Q: The target is a HIT domain-containing protein from Pyrobaculum.

Target sequence: MIVEVDIPPRPFNGGHIIFRVDKPIFDLEFTELAELKKRIDMAIMIEKKKLKPEGFNIHITDTEIHIIPRWCGDINVAFFGGVKVIPLSIDDIRDMIVKELQFS

Starting binder sequence: GITVEVLDEEMKDTTVQAVVDDNLKLKSISIFNYNGGSIFVLPRESPVPGRKVYDLVVLEEDDDEKERVLFRIYVD

Backbone model:
Amino acid sequence: MIVEVDIPPRPFNGGHIIFRVDKPIFDLEFTELAELKKRIDMAIMIEKKKLKPEGFNIHITDTEIHIIPRWCGDINVAFFGGVKVIPLSIDDIRDMIVKELQFS
Amino acid sequence: GITVEVLDEEMKDTTVQAVVDDNLKLKSISIFNYNGGSIFVLPRESPVPGRKVYDLVVLEEDDDEKERVLFRIYVD
């Protein structure tokens, strides 16, 4: 199972990251879920430390898991077609979160 | 239809929405206002013909494969 971390081309906000998996996520076996859990838990820890969100919106498809941090007073919680707010640049997100998650 | 049952009292402020295809196969799960650990979707067996059941779970961190079920989704 290959897991990649990425930033969507139009992030919802400054902490929006995606985990992409090369297998159907809804069909993963327990050992594969445990491996994915380690990666997602690390990402959540990094986001909590650096961005101090008050919660998360999580979107799961068969190929992707989206982790979207939320803050009190942010807008567009009914977003799936609405206006996007990005408090950080994509370069800031990459340097702050994605590079720290990568092993090499 | 889709029905979401809340099974954890701490999830009262968390909202879950599911999307299925024409064959009632799960396409996506959206979880709003969530402040817990990593959450996953596990299919469950259903004794009711034509009904599918999915549990949204948190895998416990300790050395075991224990799971805590937060939501149950019924699709029929």

A: All structures here, and all verdicts on whether binding rises, falls or holds, are computed rather than measured.

Q: Are the binder substitutions I31Y and F32K likely to harm binding?

A: Yes, likely very harmful. In the starting design, our baseline, binder Ile31 hydrogen-bonds backbone to backbone with target Ile58 and rests against it, while binder Phe32 lies against target Asn57 and Phe80. The mutant has no reliable docked structure. A bulkier residue at 31 or a charge replacing the ring at 32 could disturb this strand pairing.

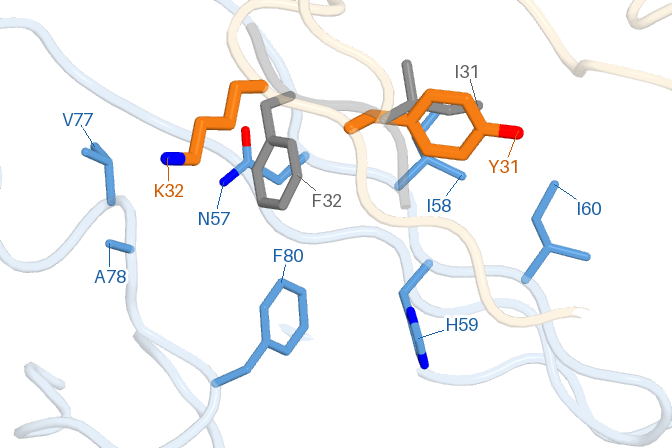
I31Y and F32K laid onto the baseline pose near target Asn57, Ile58 and Phe80, with old side chains gray, new ones orange and target residues blue. Here and below, any dashes link polar atoms that lie close in one sampled model; the text follows the consensus of the predictions, so the two can differ.

Q: Is predicted binding preserved, improved or reduced following I31V and L59M?

A: Preserved, and the baseline stays. Binder Val31 keeps the backbone bond to target Ile58 but loses the side-chain contact. Binder Met59 covers target Phe30, Leu33 and Lys37 as leucine did, and adds Ala34. Both substitutions keep a hydrophobic side chain of similar size, which may explain the tolerance.

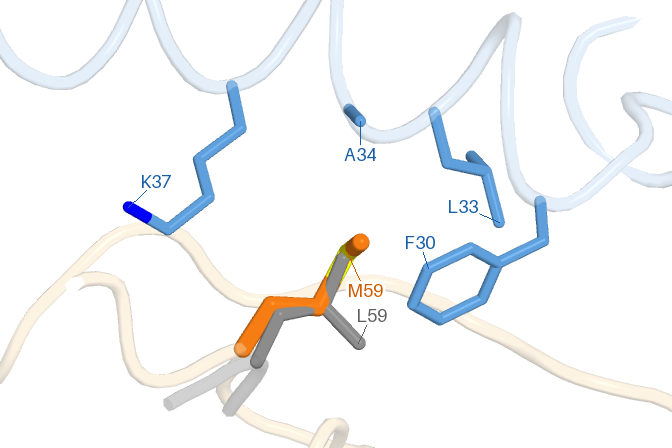
L59M beside target Phe30, Leu33, Ala34 and Lys37.

Q: Do F40M and L59A weaken or strengthen the modelled grip?

A: They weaken it greatly. Binder Phe40 spans target Leu33, Leu36, Lys37 and Ile40, whereas methionine reaches only Leu33 and Lys37. Binder Ala59 gives up target Phe30 and Leu33 and merely grazes Lys37. Together they probably leave the hydrophobic face of this helix poorly covered.

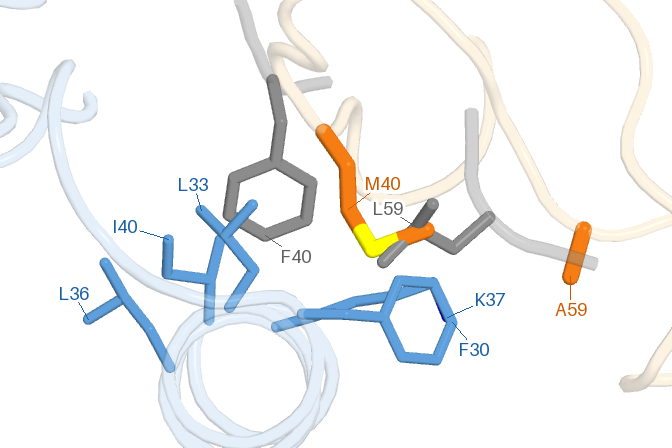
F40M and L59A with target Phe30, Leu33, Leu36, Lys37 and Ile40.

Q: Are S28D and E65L likely to be harmful?

A: Yes, likely harmful. Binder position 28 shifts its contact from target Thr61 to His59. Binder Leu65 keeps glutamate's contact with target Phe30 and adds Ala34. These contacts do not explain the decline.

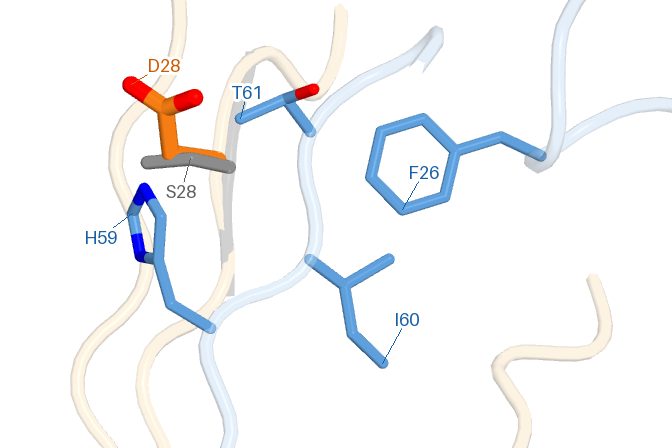
S28D near target His59 and Thr61.

Q: What happens to predicted binding after V41Y and L59Y?

A: It is reduced. Binder Val41 touches target Phe26; tyrosine also reaches Ile25 and Leu33 and hydrogen-bonds to the backbone of Ile25 and Phe26. Binder Tyr59, however, keeps only target Lys37, losing Phe30 and Leu33. That lost hydrophobic cover may outweigh the gains.

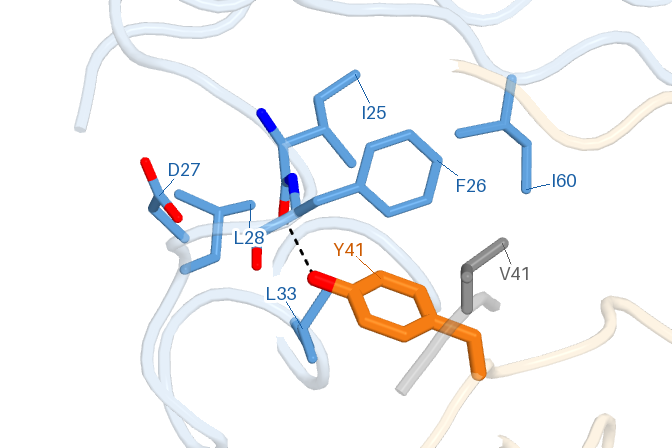
V41Y with target Ile25, Phe26 and Leu33.

Q: Do S30D and D62E loosen or tighten the modelled grip?

A: They tighten it, and this mutant becomes the baseline. Binder Asp30 keeps serine's hydrogen bond to target His59 and fits more closely against it. Binder Asp62 had no consistent partner, but the longer glutamate forms a salt bridge with target Lys38. Binder Phe40 also gains target Ile65. Acidic groups suit histidine and lysine, so either substitution could be helping.

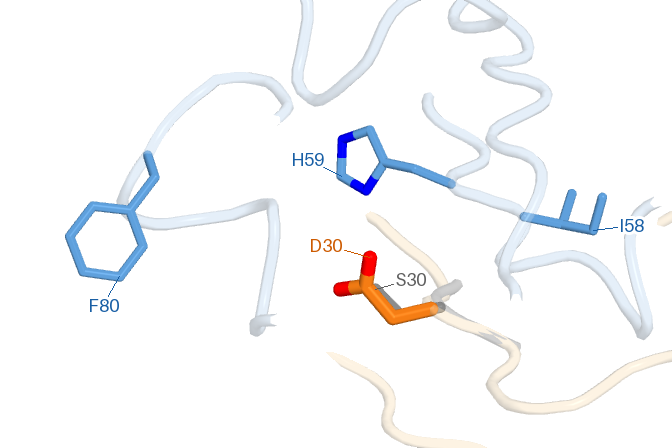
S30D beside target His59, with Ile58 and Phe80.

Q: Are I31Y and E61D likely to hurt binding?

A: Yes, likely by a large margin. Binder Tyr31 retains isoleucine's backbone bond and contact with target Ile58, but nearby, binder Asn33 and Tyr34 lose their hydrogen bonds to target Asn57 and Phe56, respectively. Binder Asp61 loses only a faint contact with target Phe30. The large ring may be displacing the neighbouring backbone.

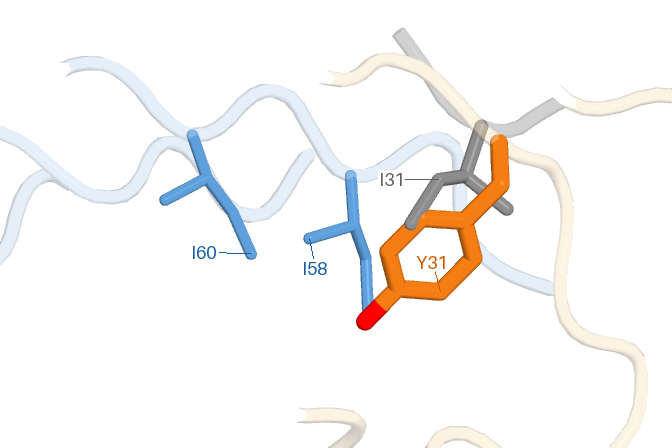
I31Y beside target Ile58 and Ile60.

Q: Is predicted binding preserved, improved or reduced with S38A and E62I?

A: Improved, so both enter the baseline. Binder Ala38 gives up serine's side-chain hydrogen bonds to target Lys37 and Asp41, but still nestles against Lys37 and Ile40 and keeps its backbone bond to Asp41. Binder Ile62 trades the salt bridge with target Lys38 for contact with Ala34 and Lys37. Nonpolar surface may serve better on this helix than those polar bonds did.

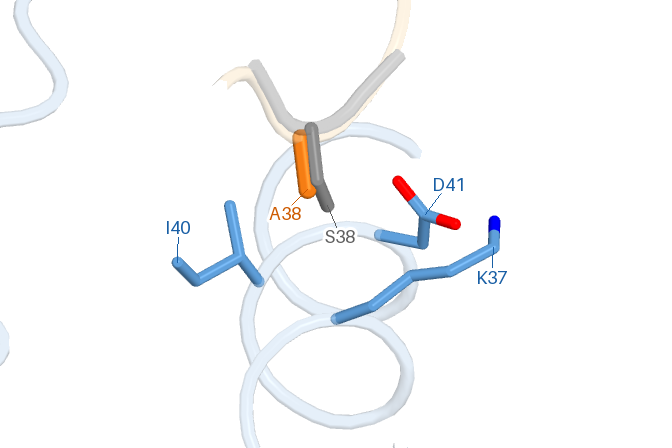
S38A with target Lys37, Ile40 and Asp41.

Q: Do I29M and I39F weaken or strengthen the modelled hold?

A: They weaken it sharply. Binder Met29 keeps the backbone bond to target Ile60 and adds Phe26, while binder position 39 moves from target Ile58 to Ile60. Binder Phe40 loses target Ile40 and Ile65, and binder Val41 loses target Ile60. The new shapes seem to unsettle the packing around them.

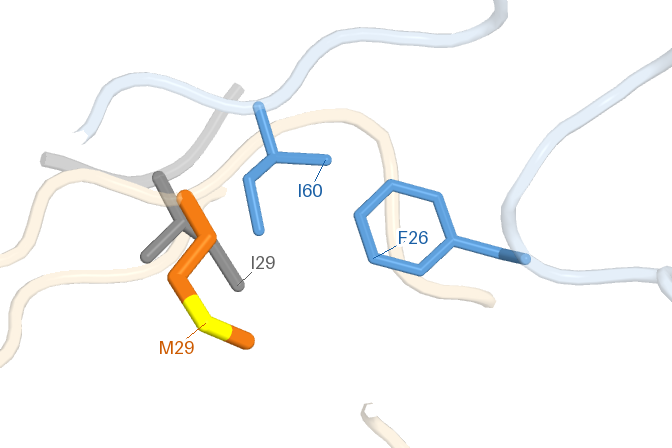
I29M near target Phe26 and Ile60.

Q: Are A38Y and P43L likely to be harmful?

A: Yes, likely very harmful. Binder Tyr38 keeps alanine's contacts and extends to target Ile65, but binder Phe40 loses target Leu36 and Ile40, and binder Ile39 loses target Ile58. Binder Leu43 drops proline's contact with target Phe26. The tyrosine plausibly crowds the space Phe40 needs.

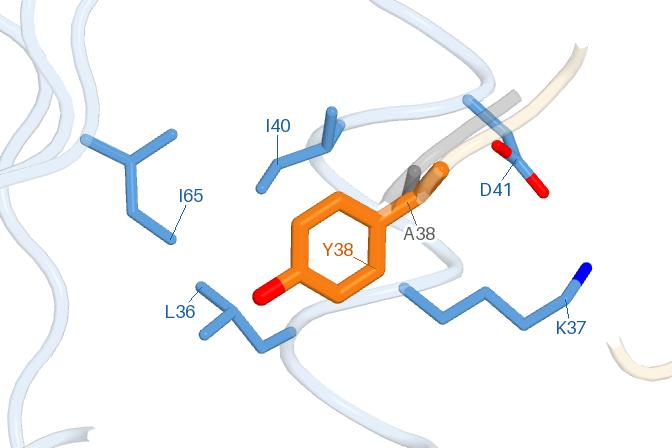
A38Y among target Leu36, Lys37, Ile40, Asp41 and Ile65.

Q: How does predicted binding fare with I31H and Y34L?

A: It is greatly reduced, with no dependable placement on the target. In the baseline, binder Ile31 and Tyr34 both lean on target Ile58, and their backbones bond to target Ile58 and Phe56, respectively. A polar ring at 31 and a smaller side chain at 34 may fail to support that pairing.

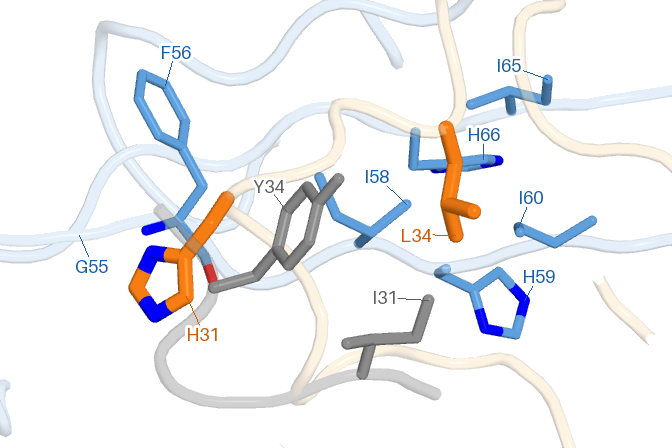
I31H and Y34L laid onto the baseline pose near target Phe56, Ile58 and Ile60.

Q: Do I29V and I62D weaken or strengthen the modelled grip?

A: Neither; it is essentially unchanged, and the baseline stays. Binder Val29 keeps the backbone bond to target Ile60. Binder Asp62 loses target Ala34 and Lys37 and only brushes Phe30. Position 62 therefore looks permissive, which hints that Ala38 mattered more in the earlier gain.

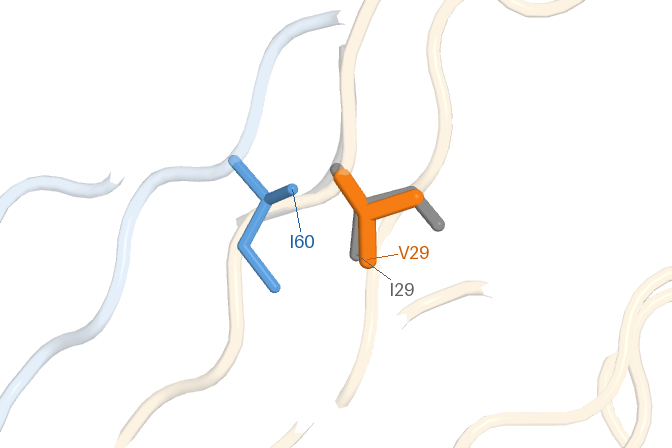
I29V beside target Ile60.

Q: Are I29A and N35V likely to damage binding?

A: Yes, likely severely, and no trustworthy bound arrangement emerges. Binder Ile29 had bonded to the backbone of target Ile60, while binder Asn35 only skimmed target Lys48, Glu54 and Gly55. Alanine favors strands less than isoleucine, and valine adopts tight turn shapes less readily than asparagine, so either could disturb the binder's backbone.

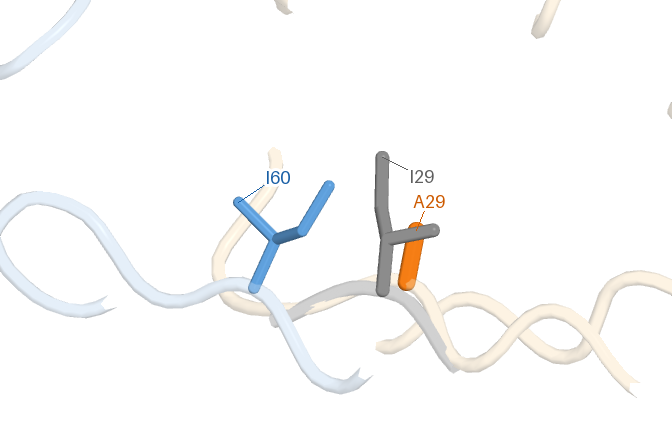
I29A laid onto the baseline pose beside target Ile60.

Q: Is predicted binding preserved, improved or reduced following I29L and A38S?

A: Greatly reduced. Binder Leu29 keeps the backbone bond to target Ile60, and binder Ser38 regains its hydrogen bonds to target Lys37 and Asp41. Yet binder Phe40, Val41 and Pro43 lose target Ile65, Ile60 and Phe26, respectively. Serine may account for part of this. Also, leucine, like methionine and alanine, lacks the branch next to the backbone that makes isoleucine and valine good strand formers.

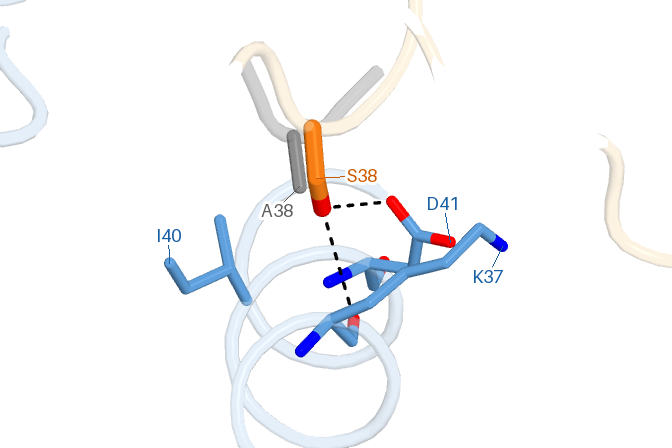
A38S with target Lys37, Ile40 and Asp41.

Q: Do G37A and F40I loosen or tighten the modelled grip?

A: They loosen it. Binder position 37 grazes target Asp41 and Ile44 both before and after. Binder Ile40 keeps target Leu33 and Lys37 but no longer reaches target Leu36, Ile40 or Ile65. As with methionine, the missing ring is the likelier cause, although replacing a loop glycine could also add strain.

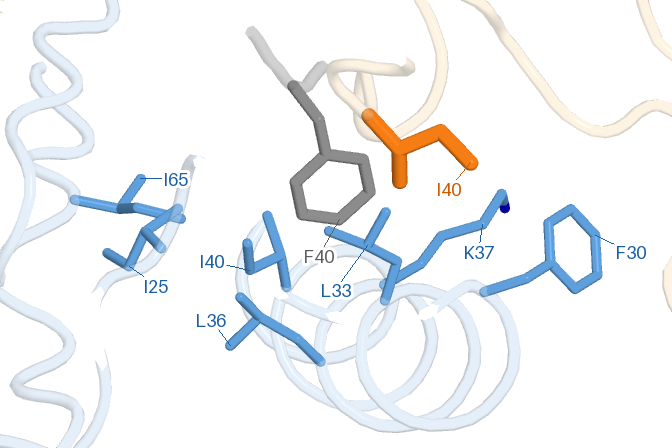
F40I with target Leu33, Leu36, Lys37, Ile40 and Ile65.

Q: Are P43F and E65L likely to be harmful?

A: No, likely neutral, and the baseline stays. Binder Phe43 loses proline's contact with target Phe26, which binder Leu26 now touches. Binder Leu65 meets target Phe30 as glutamate did. Both positions look tolerant, suggesting that S28D was the more costly substitution when paired with E65L earlier.

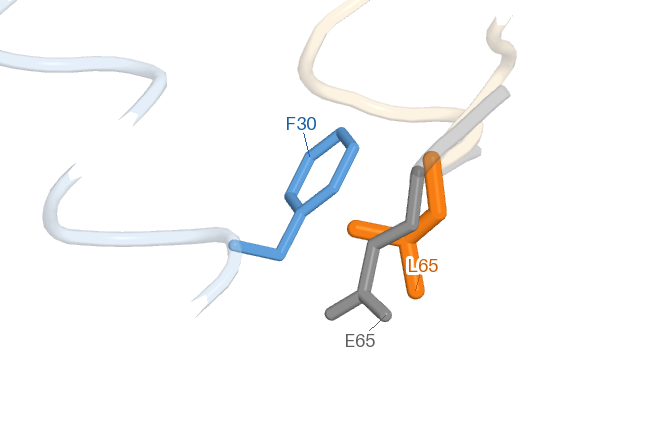
E65L beside target Phe30.

Q: What happens to predicted binding with I31M and E65H?

A: It is greatly reduced. Binder Met31 keeps the backbone bond and contact with target Ile58, and binder His65 still meets target Phe30. Binder Ile39 loses target Ile58 and binder Pro43 loses target Phe26, which hardly explains so large a fall. Since valine was tolerated at 31, while tyrosine, histidine and methionine appear only in much poorer mutants, branching near the backbone may matter here too.

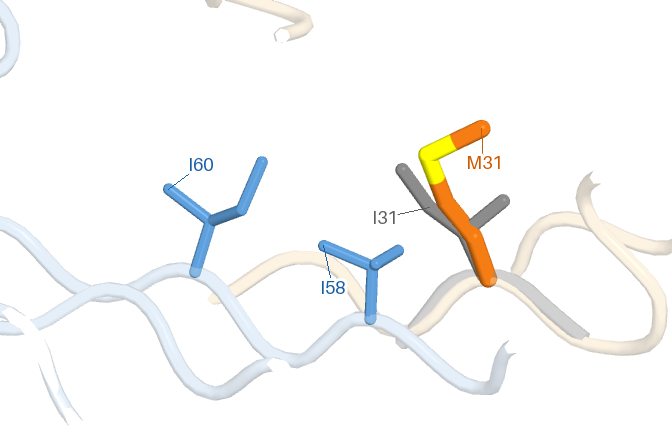
I31M beside target Ile58 and Ile60.

Q: Do S28E and F40V weaken or strengthen the modelled grip?

A: They weaken it greatly. Binder Glu28 settles against target His59, which serine scarcely reached. Binder Val40 keeps only target Leu33 and Lys37, and binder Ile39 and Val41 lose target Ile58 and Ile60, respectively. A small side chain at 40 probably leaves a gap, though the acid at 28 may contribute.

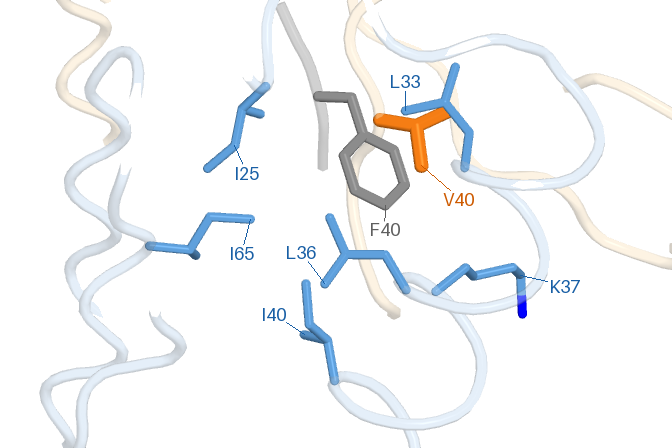
F40V with target Leu33, Leu36, Lys37, Ile40 and Ile65.

Q: Which design is best overall?

A: The baseline carrying S30D, S38A and, relative to the start, D62I. It is predicted to bind far better than the starting design, with a confidently modelled interface.

Final binder sequence: GITVEVLDEEMKDTTVQAVVDDNLKLKSIDIFNYNGGAIFVLPRESPVPGRKVYDLVVLEEIDDEKERVLFRIYVD

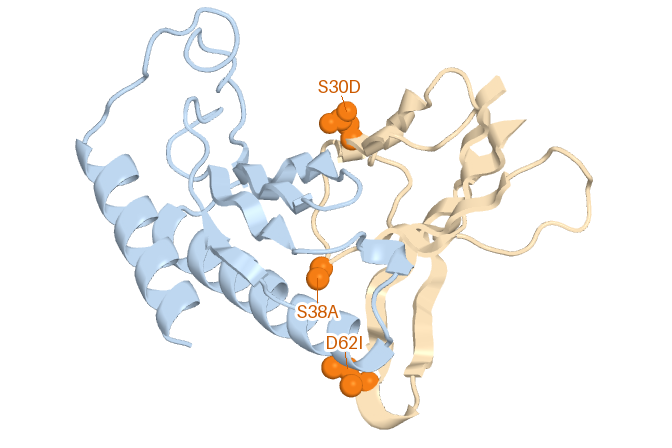
The final complex, with the target pale blue, the binder pale orange and side chains that differ from the start as orange spheres.

Q: What does this target want from a binder?

A: The predictions favor strand pairing backed by hydrophobic packing. Binder Ile29, Ile31, Asn33 and Tyr34 bond to the target's strand from Phe56 to Ile60, with isoleucine or valine preferred at 29 and 31. Binder Asp30 hydrogen-bonds to target His59, while binder Ile39 and Val41 cover target Ile58 and Ile60.

On the target's helix, they favor phenylalanine at binder position 40, reaching target Leu33, Leu36, Lys37 and Ile40, plus Ile65 on a nearby strand. A small alanine suits binder position 38, and leucine or methionine suits 59, over target Phe30 and Leu33. Binder positions 43, 62 and 65 appear more forgiving.

The predictions argue against losing the branched side chains at binder positions 29 and 31, shrinking 40, putting a ring at 38, 39 or 59, and possibly an acid at 28. Because substitutions came in pairs, each of these preferences is an inference. Extra contacts or hydrogen bonds are not expected to pay if the strand pairing or the packing around Phe40 suffers.